Engineer: The target is an HTH cro/C1-type domain-containing protein from Bacteroidota, possibly just one domain of it. The site spans helices and neighbouring loops, and the binder is a nanobody.

Target sequence: MAKQKKATPPPTDFDIFLKKVGDRMREIRTKKGFSNYEIFAFEHNLGRSQYGKYENGTEDLRLSSLHKVISSFDMTFEEFFSEGFE

Starting nanobody: QVKLQQSGGGLVQPGGSLRLSCAASESSGIIINSGWYRQAPGNQRELVATIFFTGRTSYADSVKGRFTISRDNAKNTVYLQMNNLEPGDTAVYYCNLIVLFYDEPGGEYWGQGTQVTVSS

A model of the two together, with the target as the first chain:
Amino acid sequence: MAKQKKATPPPTDFDIFLKKVGDRMREIRTKKGFSNYEIFAFEHNLGRSQYGKYENGTEDLRLSSLHKVISSFDMTFEEFFSEGFE
Amino acid sequence: QVKLQQSGGGLVQPGGSLRLSCAASESSGIIINSGWYRQAPGNQRELVATIFFTGRTSYADSVKGRFTISRDNAKNTVYLQMNNLEPGDTAVYYCNLIVLFYDEPGGEYWGQGTQVTVSS
């Protein structure tokens, strides 16, 4: 019995947005000197697995989670969204 | 659950103006990105204008200088002001919102569509 892989639908605008959010998180984290996302997540009381999914753009995002991450960067929403969302 | 209600379309002569509105039914989330798309018969849906959370705007080349996107956050409403309309602007116009909620997953929401017809 062979399982057929279902065709992946094209990304929605929301899927693209989630990727941009994840890329921005990774950029800021690395600029702050945290080469390992698990260490960053641990030190800021973020779920390590969950945070990794945010950086990869593979997890549904809530404002509460986004706020917690942005606050861990010592940034405002305006600063977070100032780059990478063209 | 966000529901979008569009208004403001109709029939207009070339050179005329219309203002489209797209109102969200509830203010339970934050609108991160708002856009207007259009689709003429036989064509693919195309992006016309966007306004991002920061207030930054972007326009398709075909509408630059003639269309202006704006928003009123107090009313959860996004607008498209269309000036100097041409027959080539005839299409069904759709608003699109990306919304984040505090304790629920965010999402993408579409309005029902508004016909704009430009003819003499």

Analyst: Every structure and binding outcome we discuss is a computed prediction, and none is an experimental measurement. Each design is compared with the incumbent, the best one so far.

Engineer: Take Phe101→Ile with Glu104→Gly, in the binder's CDR3 loop. Phe101 hydrogen-bonds to target Leu63, backbone to backbone, and Glu104 grazes target Leu61 and Arg62. Does this design lose affinity?

Analyst: Yes, predicted affinity falls sharply, and no reliable pose emerges. Either swap might unsettle the loop, but their effects can't be separated here.

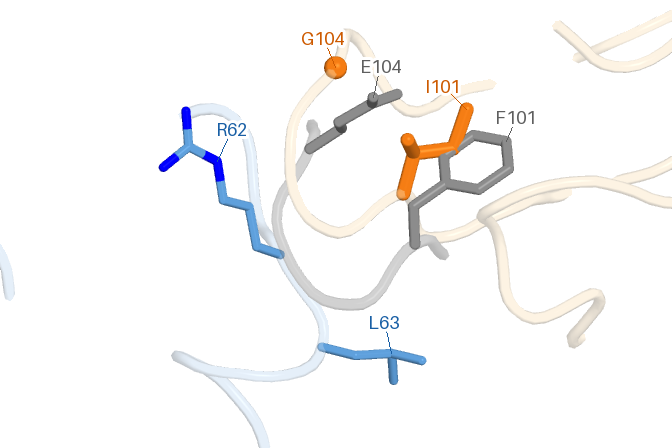
Phe101→Ile and Glu104→Gly are overlaid on the earlier pose near target Arg62 and Leu63, with old side chains gray, new ones orange and target residues blue. Each close-up shows one of several predicted models, with close polar atoms joined by dashes; the discussion ignores those that don't recur across predictions.

Engineer: Now Phe101→Gly with Tyr102→Leu. Tyr102 rests against target Ser64 and hydrogen-bonds to it through its own backbone. True or false: this design and the incumbent bind about equally?

Analyst: False; it is predicted to bind far worse and can't be placed with confidence. Losing both rings while adding a flexible glycine may loosen the stretch that pairs with the target's backbone.

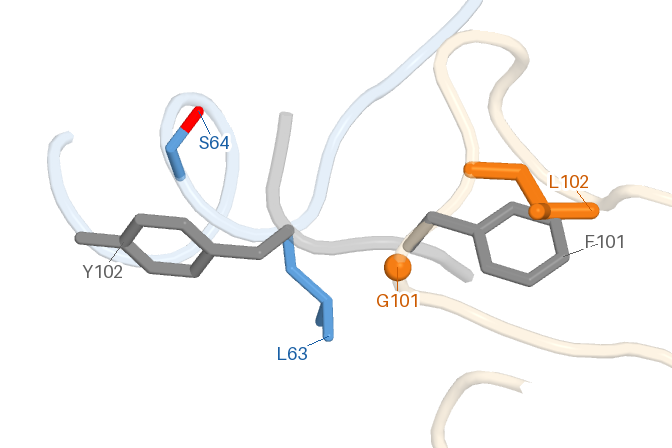
Phe101→Gly and Tyr102→Leu are overlaid on the earlier pose beside target Leu63 and Ser64.

Engineer: What is the net effect of Asp103→Ser with Gly107→Tyr? Asp103 hydrogen-bonds to target Arg62 and Ser64, while Gly107 only brushes target Phe14.

Analyst: A net loss in predicted binding, with an uncertain pose. Serine gives up a negative charge near an arginine, and tyrosine may crowd the loop; either could be responsible.

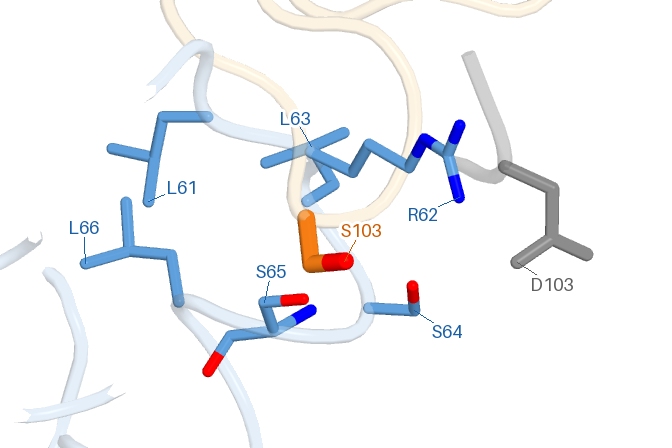
Asp103→Ser is overlaid on the earlier pose along target Leu61 through Leu66.

Engineer: Does Phe101→Ile alone, at the backbone link to target Leu63, hurt or help?

Analyst: It hurts predicted binding, and the pose is again unreliable. Isoleucine can make the same backbone bond, so the contacts don't explain this. Perhaps the ring supports the loop's shape.

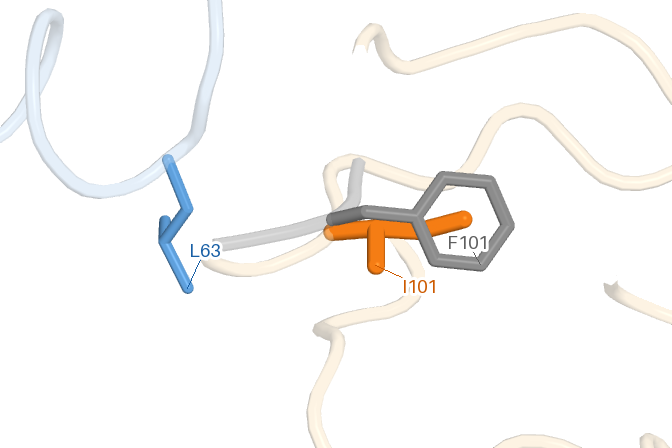
Phe101→Ile is shown beside target Leu63.

Engineer: Consider Ile32→Tyr in CDR1 with Phe52→Gly in CDR2. Ile32 lies against target Phe17, and Phe52 against target Phe81 and Phe85. How does binding change?

Analyst: Modelled binding erodes badly, leaving no trustworthy pose. Glycine probably leaves a gap in the aromatic packing, and tyrosine may be too bulky, though neither is isolated.

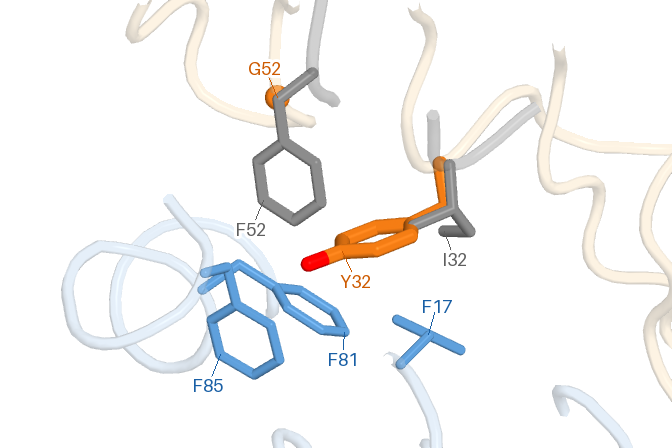
Ile32→Tyr and Phe52→Gly are shown with target Phe17, Phe81 and Phe85.

Engineer: Ile32→Val shortens that same contact with target Phe17. It comes with Gly106→Ile, where the glycine pairs with the backbone of target Leu61. Tighter, looser or the same?

Analyst: Much looser in the prediction, with no dependable placement. The loop may lack room for a side chain at 106, or valine may fall short of the ring.

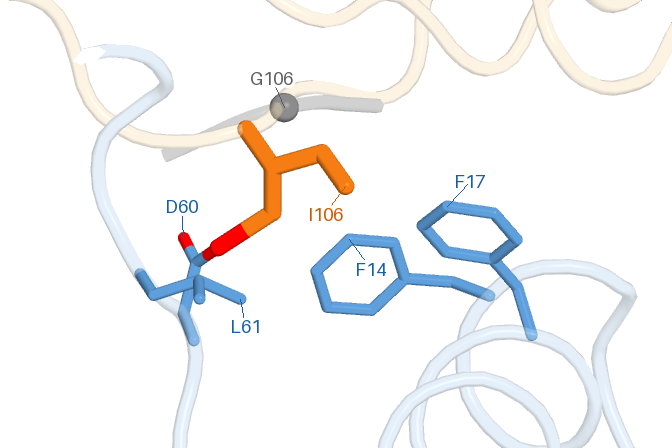
Gly106→Ile is shown among target Phe14, Phe17, Asp60 and Leu61.

Engineer: Next is Asn33→Trp in CDR1 with Glu104→Val. Asn33 has no consistent target contact, and Glu104 skims target Leu61 and Arg62. Is affinity lost?

Analyst: No, predicted affinity rises greatly, and this becomes the incumbent. Trp33 packs against target Asp13, while Val104 stays peripheral. Binder Asn96 gains a hydrogen bond to Asp13, and binder Phe53 and Pro105 meet target Phe81 and Arg62, respectively. Binder Leu100 and Glu108 lose their respective packing on target Phe14 and Asp13. The large indole may fill empty space, but the gain belongs to the pair.

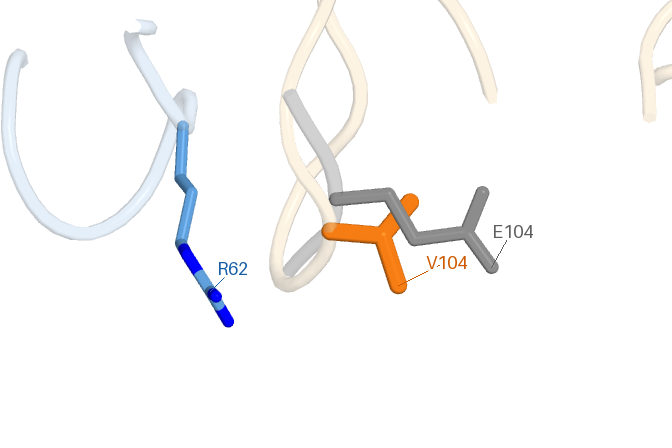
Glu104→Val is shown near target Arg62.

Engineer: Add Gly35→Ile in CDR1 and Ser58→Thr in CDR2, where neither old residue touches the target steadily. True or false: binding stays about equal?

Analyst: False; it is predicted to bind better, and both swaps carry forward. Ile35 now sits against target Asp13, as does binder Tyr37, while Thr58 makes no lasting contact. Binder Trp33 reaches target Phe17, and binder Asp103 forms a salt bridge with target Arg62. Isoleucine plausibly fills a hollow, though threonine could contribute indirectly.

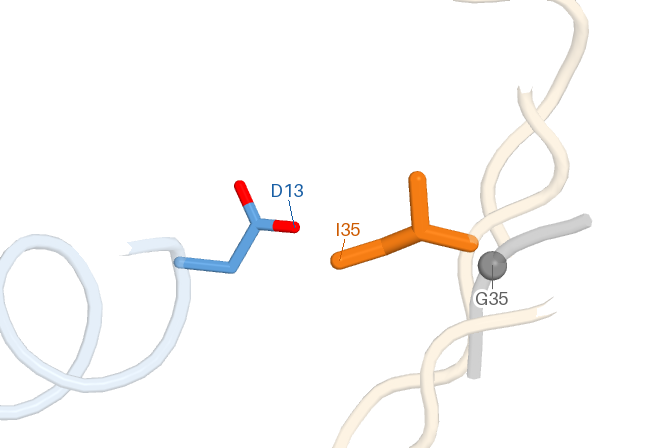
Gly35→Ile is shown beside target Asp13.

Engineer: Binder Phe52 now touches target Phe17, Phe81 and Phe85. What is the net effect of Phe52→Trp?

Analyst: A net gain in computed binding, making this the incumbent. Trp52 packs against target Phe17, Lys20 and Phe85, and hydrogen-bonds to the backbone of Phe85. Tryptophan likely suits this patch because it combines a broader aromatic face with an NH donor that phenylalanine lacks.

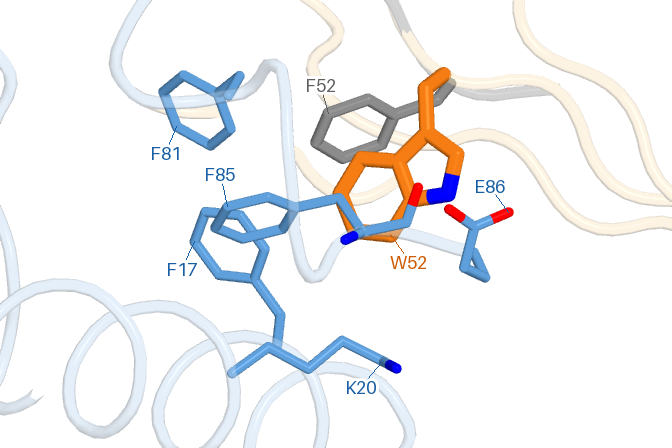
Phe52→Trp is shown with target Phe17, Lys20, Phe81, Phe85 and Glu86.

Engineer: Does Arg56→Asp with Pro105→Tyr hurt or help? Arg56, in CDR2, hydrogen-bonds to the backbone of target Ser82 and Phe85 and leans on Glu86. Pro105 rests on target Asp60.

Analyst: It hurts predicted binding severely. Asp56 has no stable contact, Tyr105 spreads over target Asp60, Leu61 and Arg62, and binder Asp103 loses its salt bridge. Repulsion from target Glu86 and a disturbed CDR3 are both plausible causes.

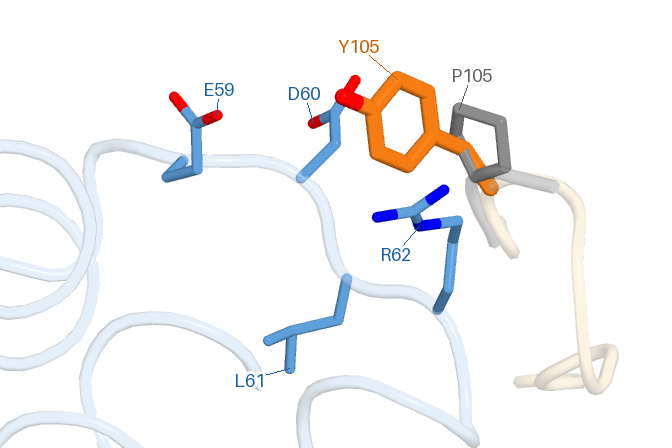
Pro105→Tyr is shown along target Glu59, Asp60, Leu61 and Arg62.

Engineer: Briefly, how does Arg56→Met alone change binding, given the arginine's hydrogen bonds to the target backbone?

Analyst: It leaves predicted binding about as is, so the incumbent stays. Met56 still lies against target Glu86 but lacks those bonds, which suggests they add little overall.

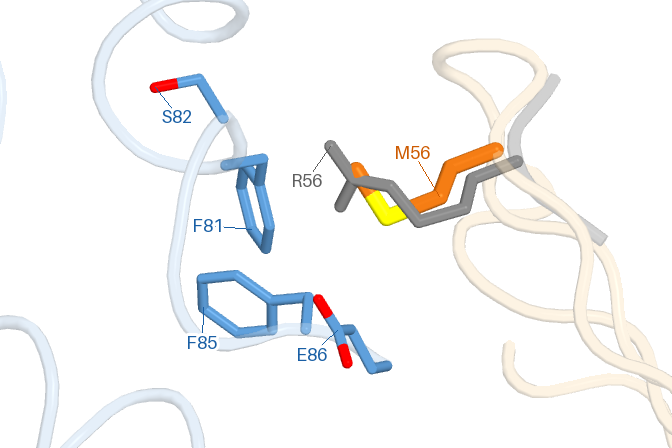
Arg56→Met is shown with target Phe81, Ser82, Phe85 and Glu86.

Engineer: Give a verdict on Tyr102→Trp. The tyrosine now pairs with the backbone of target Leu63 and Ser64, and rests on Ser64.

Analyst: About the same predicted binding, so it isn't kept. Trp102 touches target Leu63, Ser64 and His67, retaining backbone bonds only to Ser64. Binder Ile32 gains target Phe81, while binder Asp103 loses its bond to Ser64. Extra packing may offset the lost bonds.

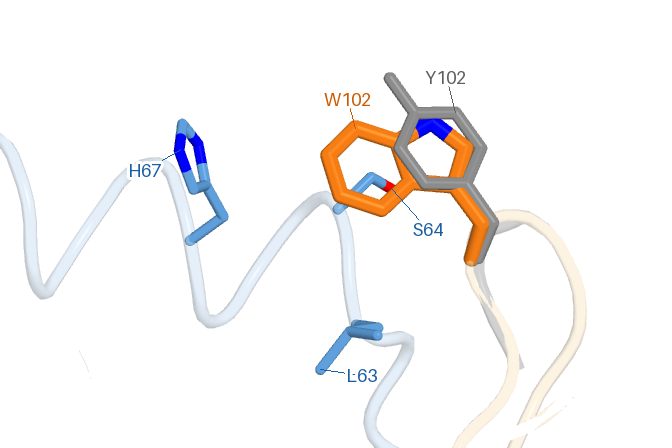
Tyr102→Trp is shown with target Leu63, Ser64 and His67.

Engineer: Arg56→Lys puts a different positive side chain by target Ser82, Phe85 and Glu86. Does it lose affinity?

Analyst: No, expected affinity is roughly preserved, and the incumbent stands. Lys56 only brushes target Phe85 and Glu86, so close contact here seems dispensable.

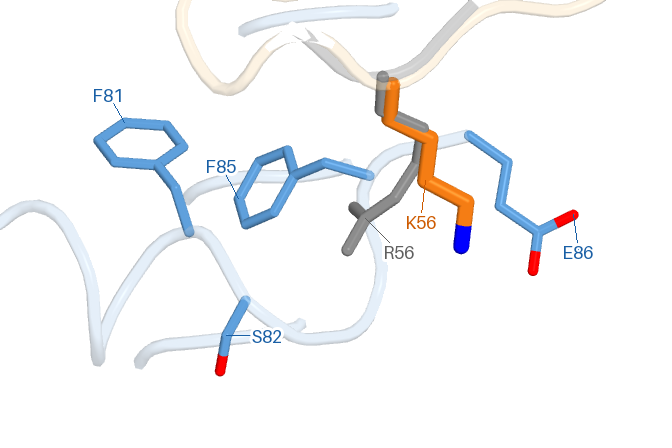
Arg56→Lys is shown near target Phe81, Ser82, Phe85 and Glu86.

Engineer: Arg56→Ser shrinks that same residue, and comes with Val104→Glu at the fringe of target Leu61 and Arg62. True or false: this design binds about as well as the incumbent?

Analyst: True, as modelled, and neither swap is adopted. Ser56 grazes target Phe85, and Glu104 is as marginal as the valine. This hints that Trp33 mattered more in the earlier pair, without isolating it.

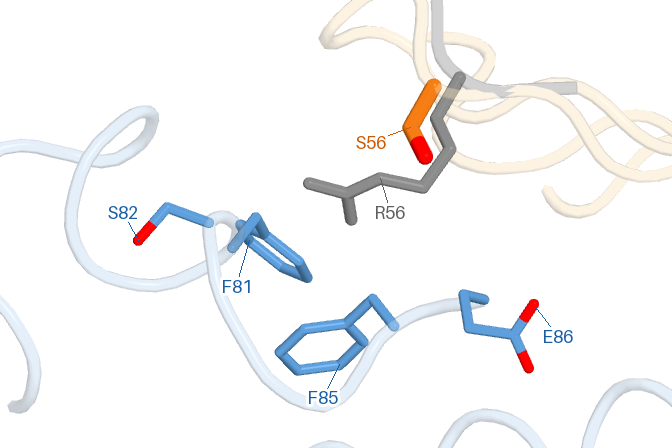
Arg56→Ser is shown near target Phe81, Ser82, Phe85 and Glu86.

Engineer: Binder Leu100 sits against target Phe17 and Leu63. What is the net effect of Leu100→Ile?

Analyst: A net loss in predicted binding. Ile100 keeps both partners and binder Ile32 gains target Phe81, but binder Asp103 loses its salt bridge to target Arg62 and its hydrogen bond to Ser64. Branching closer to the backbone may shift the loop.

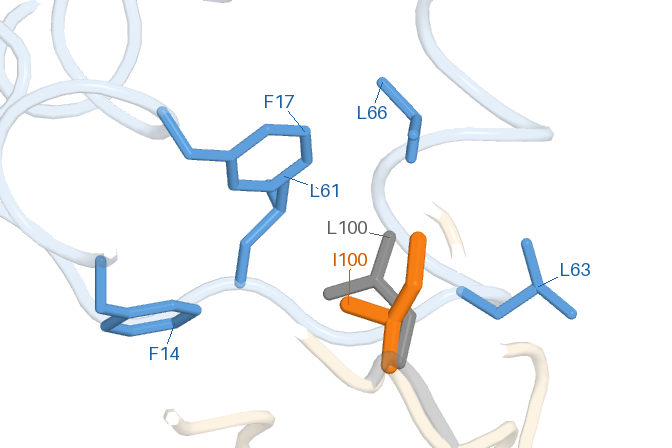
Leu100→Ile is shown among target Phe14, Phe17, Leu61, Leu63 and Leu66.

Engineer: Does Phe101→Pro with Asp103→Ser hurt or help? Phe101 pairs with the backbone of target Leu63, and Asp103 engages target Arg62 and Ser64.

Analyst: It hurts predicted binding greatly, and no credible pose remains. Proline has no backbone NH to donate and serine can't form a salt bridge, so both may contribute.

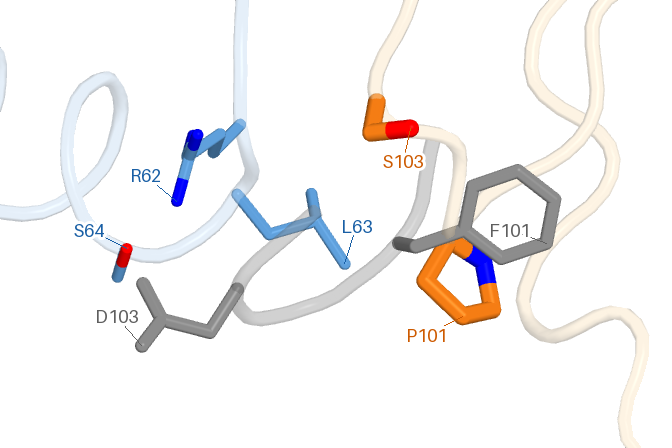
Phe101→Pro and Asp103→Ser are overlaid on the earlier pose beside target Arg62, Leu63 and Ser64.

Engineer: Which design is best overall?

Analyst: The one carrying Asn33→Trp, Gly35→Ile, Phe52→Trp, Ser58→Thr and Glu104→Val. It is predicted to bind far better than the start, with a confidently modelled interface.

Final sequence: QVKLQQSGGGLVQPGGSLRLSCAASESSGIIIWSIWYRQAPGNQRELVATIWFTGRTTYADSVKGRFTISRDNAKNTVYLQMNNLEPGDTAVYYCNLIVLFYDVPGGEYWGQGTQVTVSS

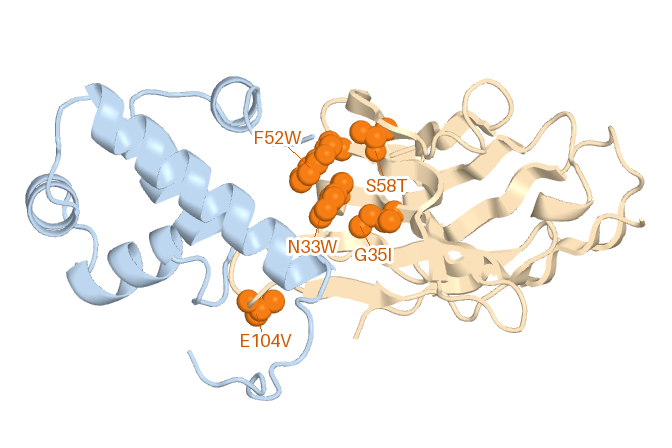
The whole final complex shows the target in pale blue and the binder in pale orange, with side chains that differ from the start as orange spheres.

Engineer: So what does this target want from a binder?

Analyst: The predictions favor hydrophobic cover over target Phe14, Phe17, Leu63, Phe81 and Phe85, supplied by binder Ile30, Ile32, Trp33, Trp52, Phe53, Ile98 and Leu100. Shape matters: tryptophan beats phenylalanine at 52, and leucine beats isoleucine at 100. Trp33 ends up against target Ile16 and Phe17, while target Asp13 receives packing from binder Ile35 and hydrogen bonds from Tyr37 and Asn96.

They also favor a CDR3 whose backbone pairs with target Leu61, Leu63 and Ser64. That points to keeping binder Phe101, an aromatic residue at 102 and probably Gly106, with Asp103 facing target Arg62. Binder position 56 tolerates methionine, lysine or serine, and 104 appears to accept valine or glutamate.

Avoid isoleucine at binder positions 100 and 101. Be wary of glycine at 52, glycine or proline at 101, serine at 103, aspartate at 56, changes at 32 and added bulk at 105 through 107, although those predicted losses all come from paired swaps.